The target is the ribosomal processing cysteine protease Prp from Dialister micraerophilus, or possibly one domain of it. The site combines one face of a helix with neighbouring strands and loops, and the binder is a nanobody.

Target sequence: MIIVKLSYGKESLFCDKFSVSGHADAYSDSLGYDIVCASVSAIVLTTALGLRDVLKINGQFDSDIGILKVDLNKKSTKESEIIIQTMLEGLREISRQYPGRIKLIESRG

Starting nanobody: EVQLVESGGGVVQPGGSLRLSCVASRITSSLFAMAWYRQTPGNQRDWLATIFILGFRNYADSVKGRFTVSRDNAKNTVYLQMNSLRPEDTALYYCRDIVNDYWGQGTLVTVSS

Modelled complex:
């Protein structure tokens, strides 16, 4: 199962951090790859690029350990929240198509 | 143009280990998914492992627990760490860029006493 964790600050409507980890376990011999892992990678990578390279938010973006971690260092904006909510809509659609493969966890504080 | 170059093959005794490397000549060849395959004469290429750009991994049952795939984004390199090698692991090993369907030339692994 792929786990997506999002953190919101107590006094902010905007997501401050998120992480993506785990495995979808949806490898298909007929496709030759795991379509859920591929779809999630594309959606989440695009989100990270939008935050870092389009909005130019000076945060922490770490993908070298088999997990993506994004920390906006309290510099989230309305624009960053739109990008993150767009990511979530994409992930929810993948989860509907492939039940039991993705879990979204939100927290405040 | 993209080129994939495997290295690290050789002769090793049963129970030994090898680490294979696959270097991509251009960043675009490693965008989303890289895989390792192996082939013996007269047979189809067998899928072994896949690693995605964010580090998600899949393994074939035949190598799960013995082989580990990893990547170094700074070097555009994917690795296959092979442990507890057996004579049946003797094969030509290929890396593949799944999205662009590019293959390397292969590196030979021989496991024999």
């Amino acid at each position: 199962m792929i786990i997506v964790k999002l953190s919101y600050g107590k006094e902010s409507l905007f997501c401050d951090k998120f992480s993506v980890s785990g495995h979808a376990d949806a490898y298909s011999d007929s496709l030759g790859y795991d379509i859920v892992c591929a779809s999630v990678s594309a959606i989440v990578l695009t989100t990270a690029l939008g935050l870092r390279d389009v909005l130019k938010i000076n945060g922490q973006f770490d993908s070298d350990i088999g997990i993506l971690k994004v920390d906006l260092n309290k510099k989230s904006t309305k624009e960053s929240e739109i990008i993150i909510q767009t990511m979530l809509e994409g992930l929810r659609e993948i989860s509907r198509q492939y039940p039991g493969r993705i879990k979204l966890i939100e927290s405040r504080g | 143009e993209v080129q994939l170059v495997e290295s690290g093959g050789g002769v090793v005794q049963p129970g030994g280990s090898l680490r294979l490397s696959c270097v991509a000549s251009r960043i675009t060849s490693s965008l989303f998914a890289m895989a390792w395959y192996r082939q013996t004469p007269g047979n189809q290429r067998d899928w072994l492992a896949t690693i995605f750009i964010l580090g998600f991994r899949n393994y074939a049952d035949s190598v799960k627990g013995r082989f580990t795939v990893s990547r170094d984004n700074a070097k555009n390199t994917v690795y296959l760490q092979m442990n507890s090698l057996r004579p049946e692991d003797t094969a030509l090993y290929y890396c593949r860029d799944i999205v662009n369907d590019y293959w390397g030339q292969g590196t030979l692994v021989t496991v024999s006493s």

None of these nanobodies has been made or tested, so all structures and binding outcomes here are computed predictions. Residues are numbered sequentially along each chain, without an antibody numbering scheme.

At the start, the binder's CDR2 loop makes most of the contacts, lying against the target helix that carries Cys37 to Leu45 and reaching the strands and loops beside it. Each design is built on the best design so far and compared with it.

What does G55Y do in the binder's CDR2?

Result: The design is a poorer predicted binder. Gly55 only grazes the target's Gly66, and with tyrosine there the complex cannot be modelled reliably. The large ring may be hard to accommodate in this version of the loop.

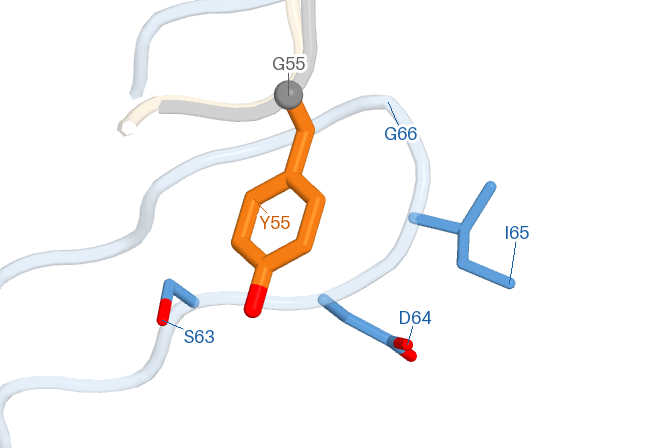
G55Y near target Ser63 to Gly66, with the old side chain gray, the new one orange and target residues blue, as in all close-ups. In every panel, a dashed line is a polar contact in that particular model; a bond that most other predictions lack is treated as absent in the text.

How does F52N, also in CDR2, fare?

Result: It is a far poorer predicted binder, with no dependable placement on the target. The binder's Phe52 rests against target Asp34, Cys37 and Ala38. Small, polar asparagine probably cannot replace that broad nonpolar surface.

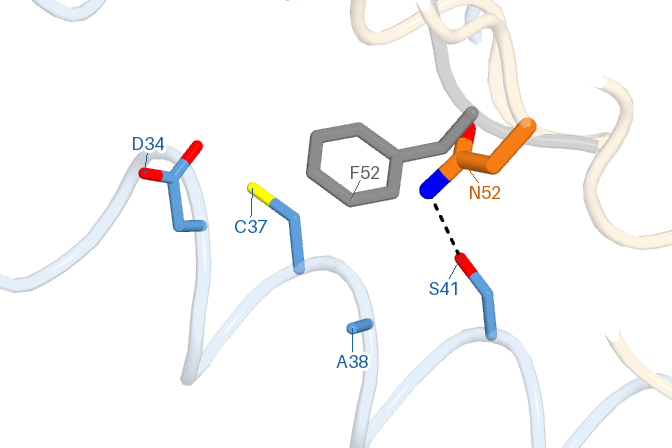
F52N beside target Asp34, Cys37, Ala38 and Ser41.

What about the same substitution further along the loop, F56N?

Result: This gives a far poorer predicted binder. Phe56 nestles among the target's Ile2, Val20, Ser21, Gly22, Cys37 and Val40, while the asparagine version has no clear binding position. Burying an amide in this largely nonpolar pocket is likely to be costly.

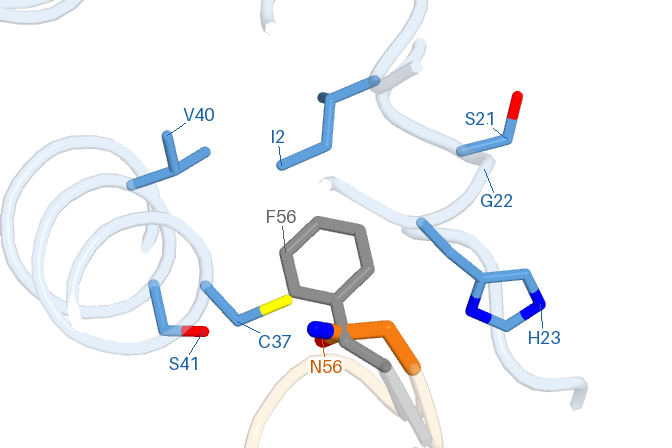
F56N laid onto the earlier pose, near target Ile2, Ser21, Cys37 and Val40.

What happens with N58Y in CDR2?

Result: The nanobody is a much poorer predicted binder, and its placement becomes uncertain. Asn58 lies against target Tyr27 and hydrogen-bonds to Asp34. Tyrosine is probably too long to reproduce that short polar link.

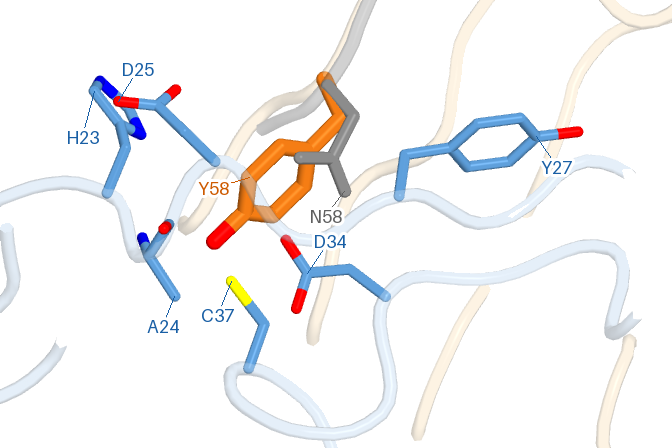
N58Y laid onto the earlier pose, near target His23, Tyr27 and Asp34.

How do G55Y and N58W behave together?

Result: The pair makes a far poorer predicted binder, without a trustworthy pose. Large rings replace both the glycine near target Gly66 and the amide bonded to Asp34. Crowding is plausible, but the share due to tryptophan is not isolated.

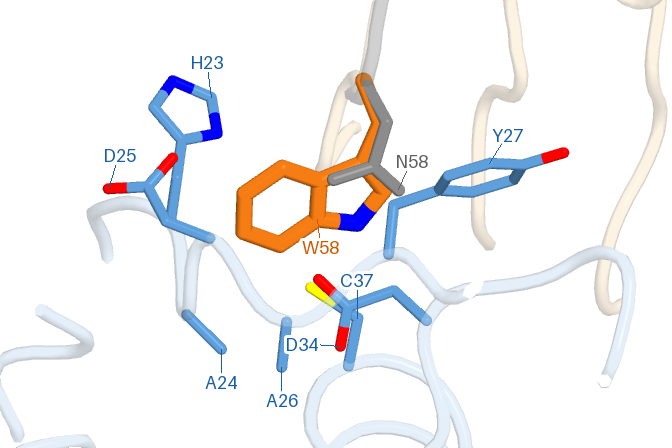
N58W laid onto the earlier pose, near target His23, Tyr27 and Asp34.

What does adding a hydroxyl through F56Y do?

Result: This design is a far poorer predicted binder. The model no longer settles on an arrangement, although the ring is retained. The pocket around target Ile2 and Val40 may lack either room or a bonding partner for the hydroxyl.

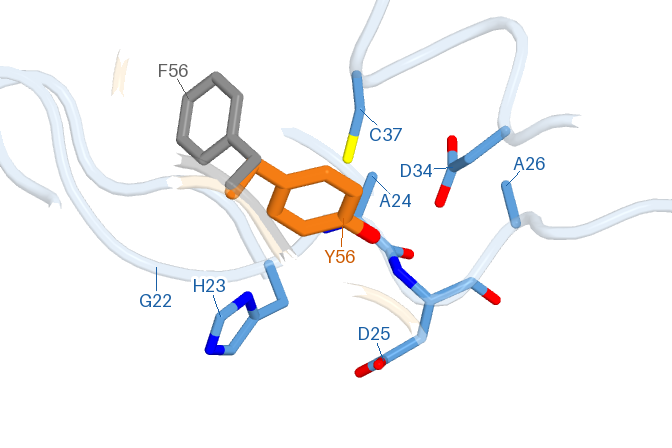
F56Y laid onto the earlier pose, near target Gly22, His23, Asp34 and Cys37.

What comes of combining F52G and G55I?

Result: The combination is a much poorer predicted binder and has no reliable pose. It removes the ring covering target Cys37 and Ala38 while adding a branched side chain near Gly66. Losing the ring fits the F52N outcome, but either change could contribute.

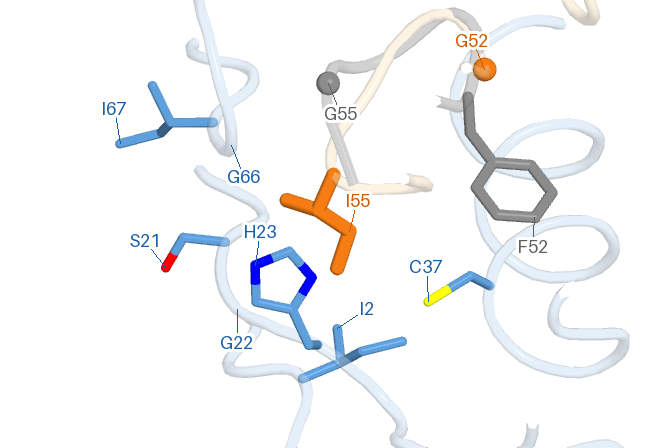
F52G and G55I, with target Ile2, Cys37, Gly66 and Ile67 among the residues drawn.

How does F52W compare?

Result: It is a better predicted binder and becomes the best design so far. Trp52 keeps phenylalanine's contacts with target Asp34, Cys37 and Ala38 and also reaches Tyr33. Together with the asparagine and glycine designs, this suggests that the start of the helix suits a broad aromatic face.

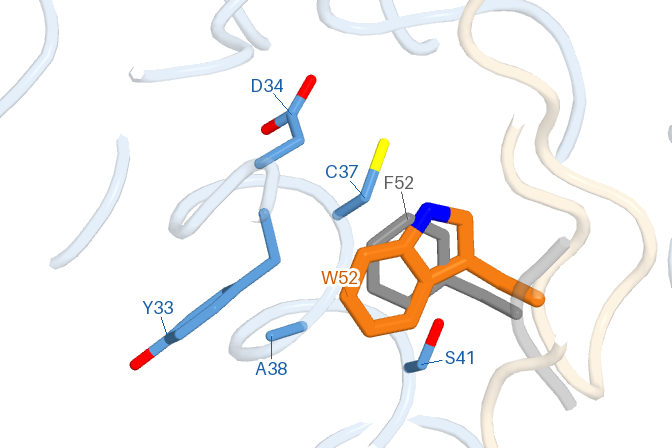
F52W beside target Tyr33, Asp34, Cys37 and Ala38.

With Trp52 in place, what do L54I and F56L do?

Result: Together they make a better predicted binder, and both are carried forward. Leu54 touches target Ser41, Val44 and Leu68, and isoleucine adds Val40 and Leu45. Leu56 gives up Val20 and Gly22 but holds on to Ile2, Ser21, Cys37 and Val40.

The pocket evidently accepts a nonpolar side chain without a ring. Wider coverage of the helix may explain the gain, though neither change is tried alone.

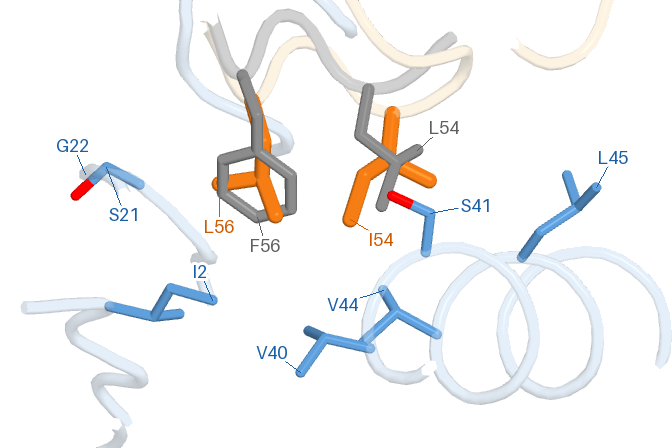
L54I and F56L near target Ile2, Ser21, Val40, Val44 and Leu45.

What is the effect of R57K in CDR2?

Result: The design is about as good a predicted binder as before, and Arg57 stays. Both positively charged side chains only brush target Gly22, His23, Ile65 and Gly66, which may be why the swap matters little.

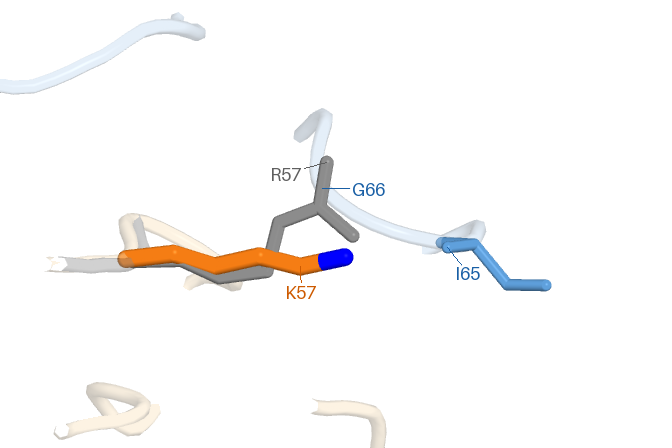
R57K near target Ile65 and Gly66.

Turning to CDR1, what does A33V do?

Result: It yields a far poorer predicted binder. Neither alanine nor valine makes lasting contact with the target, and the binder's Trp52 even gains a contact with target Ser41. The contacts do not explain the loss, though extra bulk might disturb the nanobody's own loops.

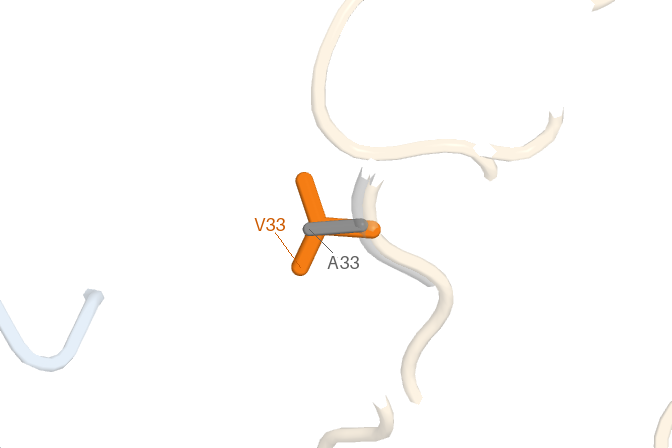
A33V, with no target residue close enough to be drawn.

Back in CDR2, how does G55T fare?

Result: This is a poorer predicted binder. Where glycine skims target Gly66 and Ile67, threonine presses against Ser63 and Gly66 and hydrogen-bonds to the backbone of Gly66 and Ile67. The binder's Arg57 also gains a bond to the Gly66 backbone. These additions leave the decline unexplained, although a side chain that branches close to the backbone could strain the loop.

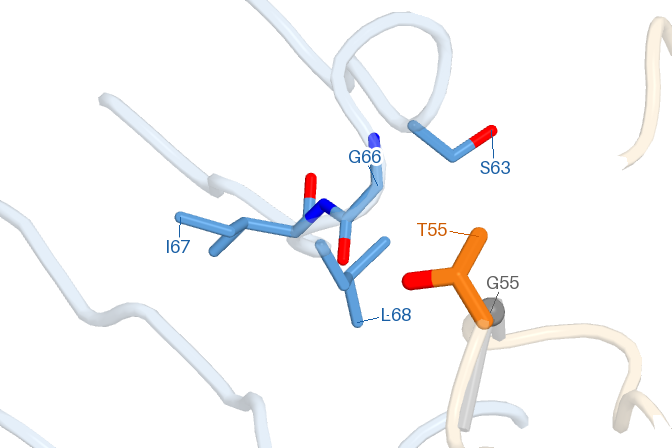
G55T beside target Ser63, Gly66, Ile67 and Leu68.

What does I98F do in CDR3?

Result: The nanobody is a poorer predicted binder. Ile98 leans on target Tyr33, and phenylalanine keeps that contact while adding Gly32. Touching more of this loop brings no benefit, perhaps because the ring fits less comfortably.

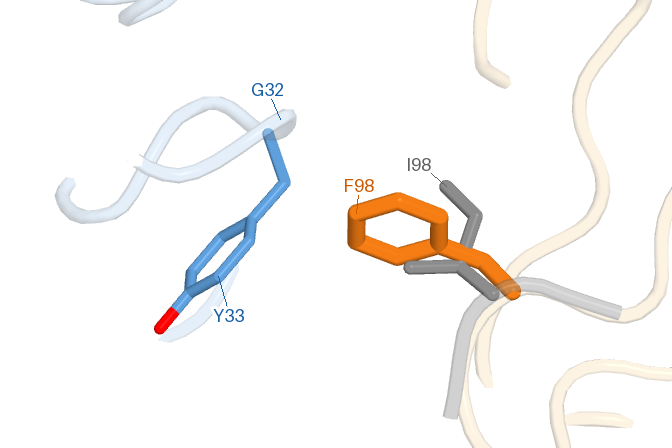
I98F beside target Gly32 and Tyr33.

What happens with L56Q in CDR2?

Result: A far poorer predicted binder emerges, with no secure placement. Leucine sits among target Ile2, Ser21, Cys37 and Val40, and glutamine puts a polar group in its place. As with asparagine and tyrosine, the likely cause is polarity in a nonpolar pocket.

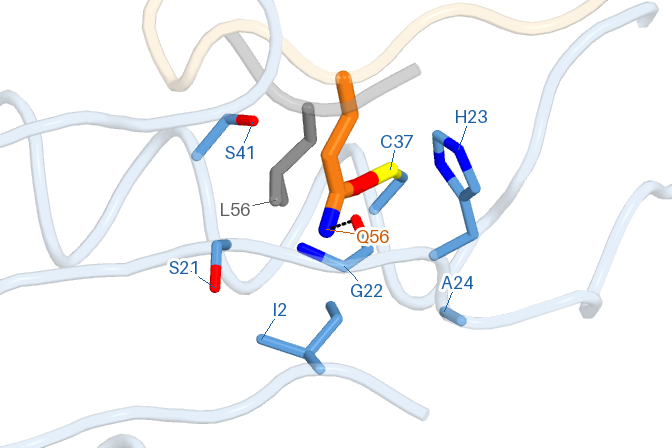
L56Q near target Ile2, Ser21, His23 and Cys37.

How does I98Y fare in CDR3?

Result: It is a poorer predicted binder. Tyrosine retains isoleucine's contact with target Tyr33 and adds a hydrogen bond to the Gly32 backbone. Since both rings lose ground despite new contacts, a compact aliphatic side chain seems to suit this spot.

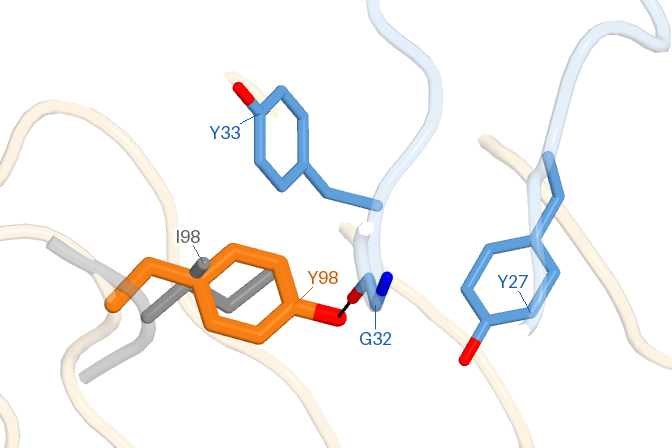
I98Y near target Tyr27, Gly32 and Tyr33.

What does G55Y do in the loop that now carries Trp52, Ile54 and Leu56?

Result: Here it makes a better predicted binder, and it is kept. Glycine scarcely meets target Gly66 and Ile67, whereas Tyr55 lies along Ser63, Gly66, Ile67 and Leu68 and hydrogen-bonds to Asp62. The binder's Arg57 gains a bond to the Gly66 backbone, but it does so with threonine too, so that bond alone is unlikely to explain the gain.

The same change is unfavorable in the starting nanobody. The altered neighbours presumably let the ring settle, though which of them matters is unresolved.

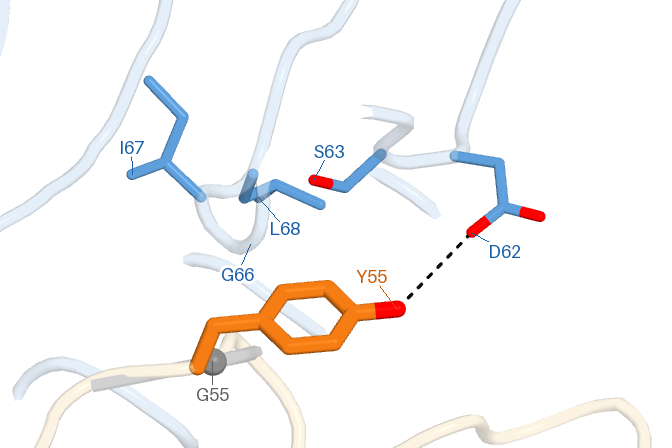
G55Y beside target Asp62, Ser63, Gly66, Ile67 and Leu68.

The best design overall carries F52W, L54I, G55Y and F56L. It is a far better predicted binder than the start, and its interface is modelled with confidence.

Final nanobody: EVQLVESGGGVVQPGGSLRLSCVASRITSSLFAMAWYRQTPGNQRDWLATIWIIYLRNYADSVKGRFTVSRDNAKNTVYLQMNSLRPEDTALYYCRDIVNDYWGQGTLVTVSS

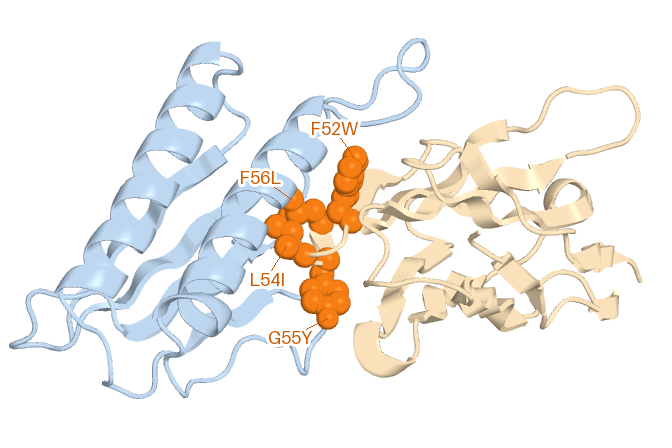
The whole final complex, with the target pale blue, the binder pale orange and the side chains that differ from the start as orange spheres.

So what does this target want? The predictions favor an interface carried by CDR2, with a broad aromatic at binder position 52 over target Tyr33, Cys37 and Ala38. They favor nonpolar side chains at 54 along the helix and at 56 in the pocket by target Ile2 and Val40, with isoleucine and leucine the best pair tried. In that setting, tyrosine at 55 reaches target Asp62, while a short amide at 58 bonds to Asp34.

Position 57 accepts arginine or lysine. The binder's Phe32, Trp47 and Ile53 add supporting contacts but are never varied. The predictions argue against small residues at 52, polar groups at 56, rings at 58 or 98, threonine at 55 and valine in place of the binder's Ala33.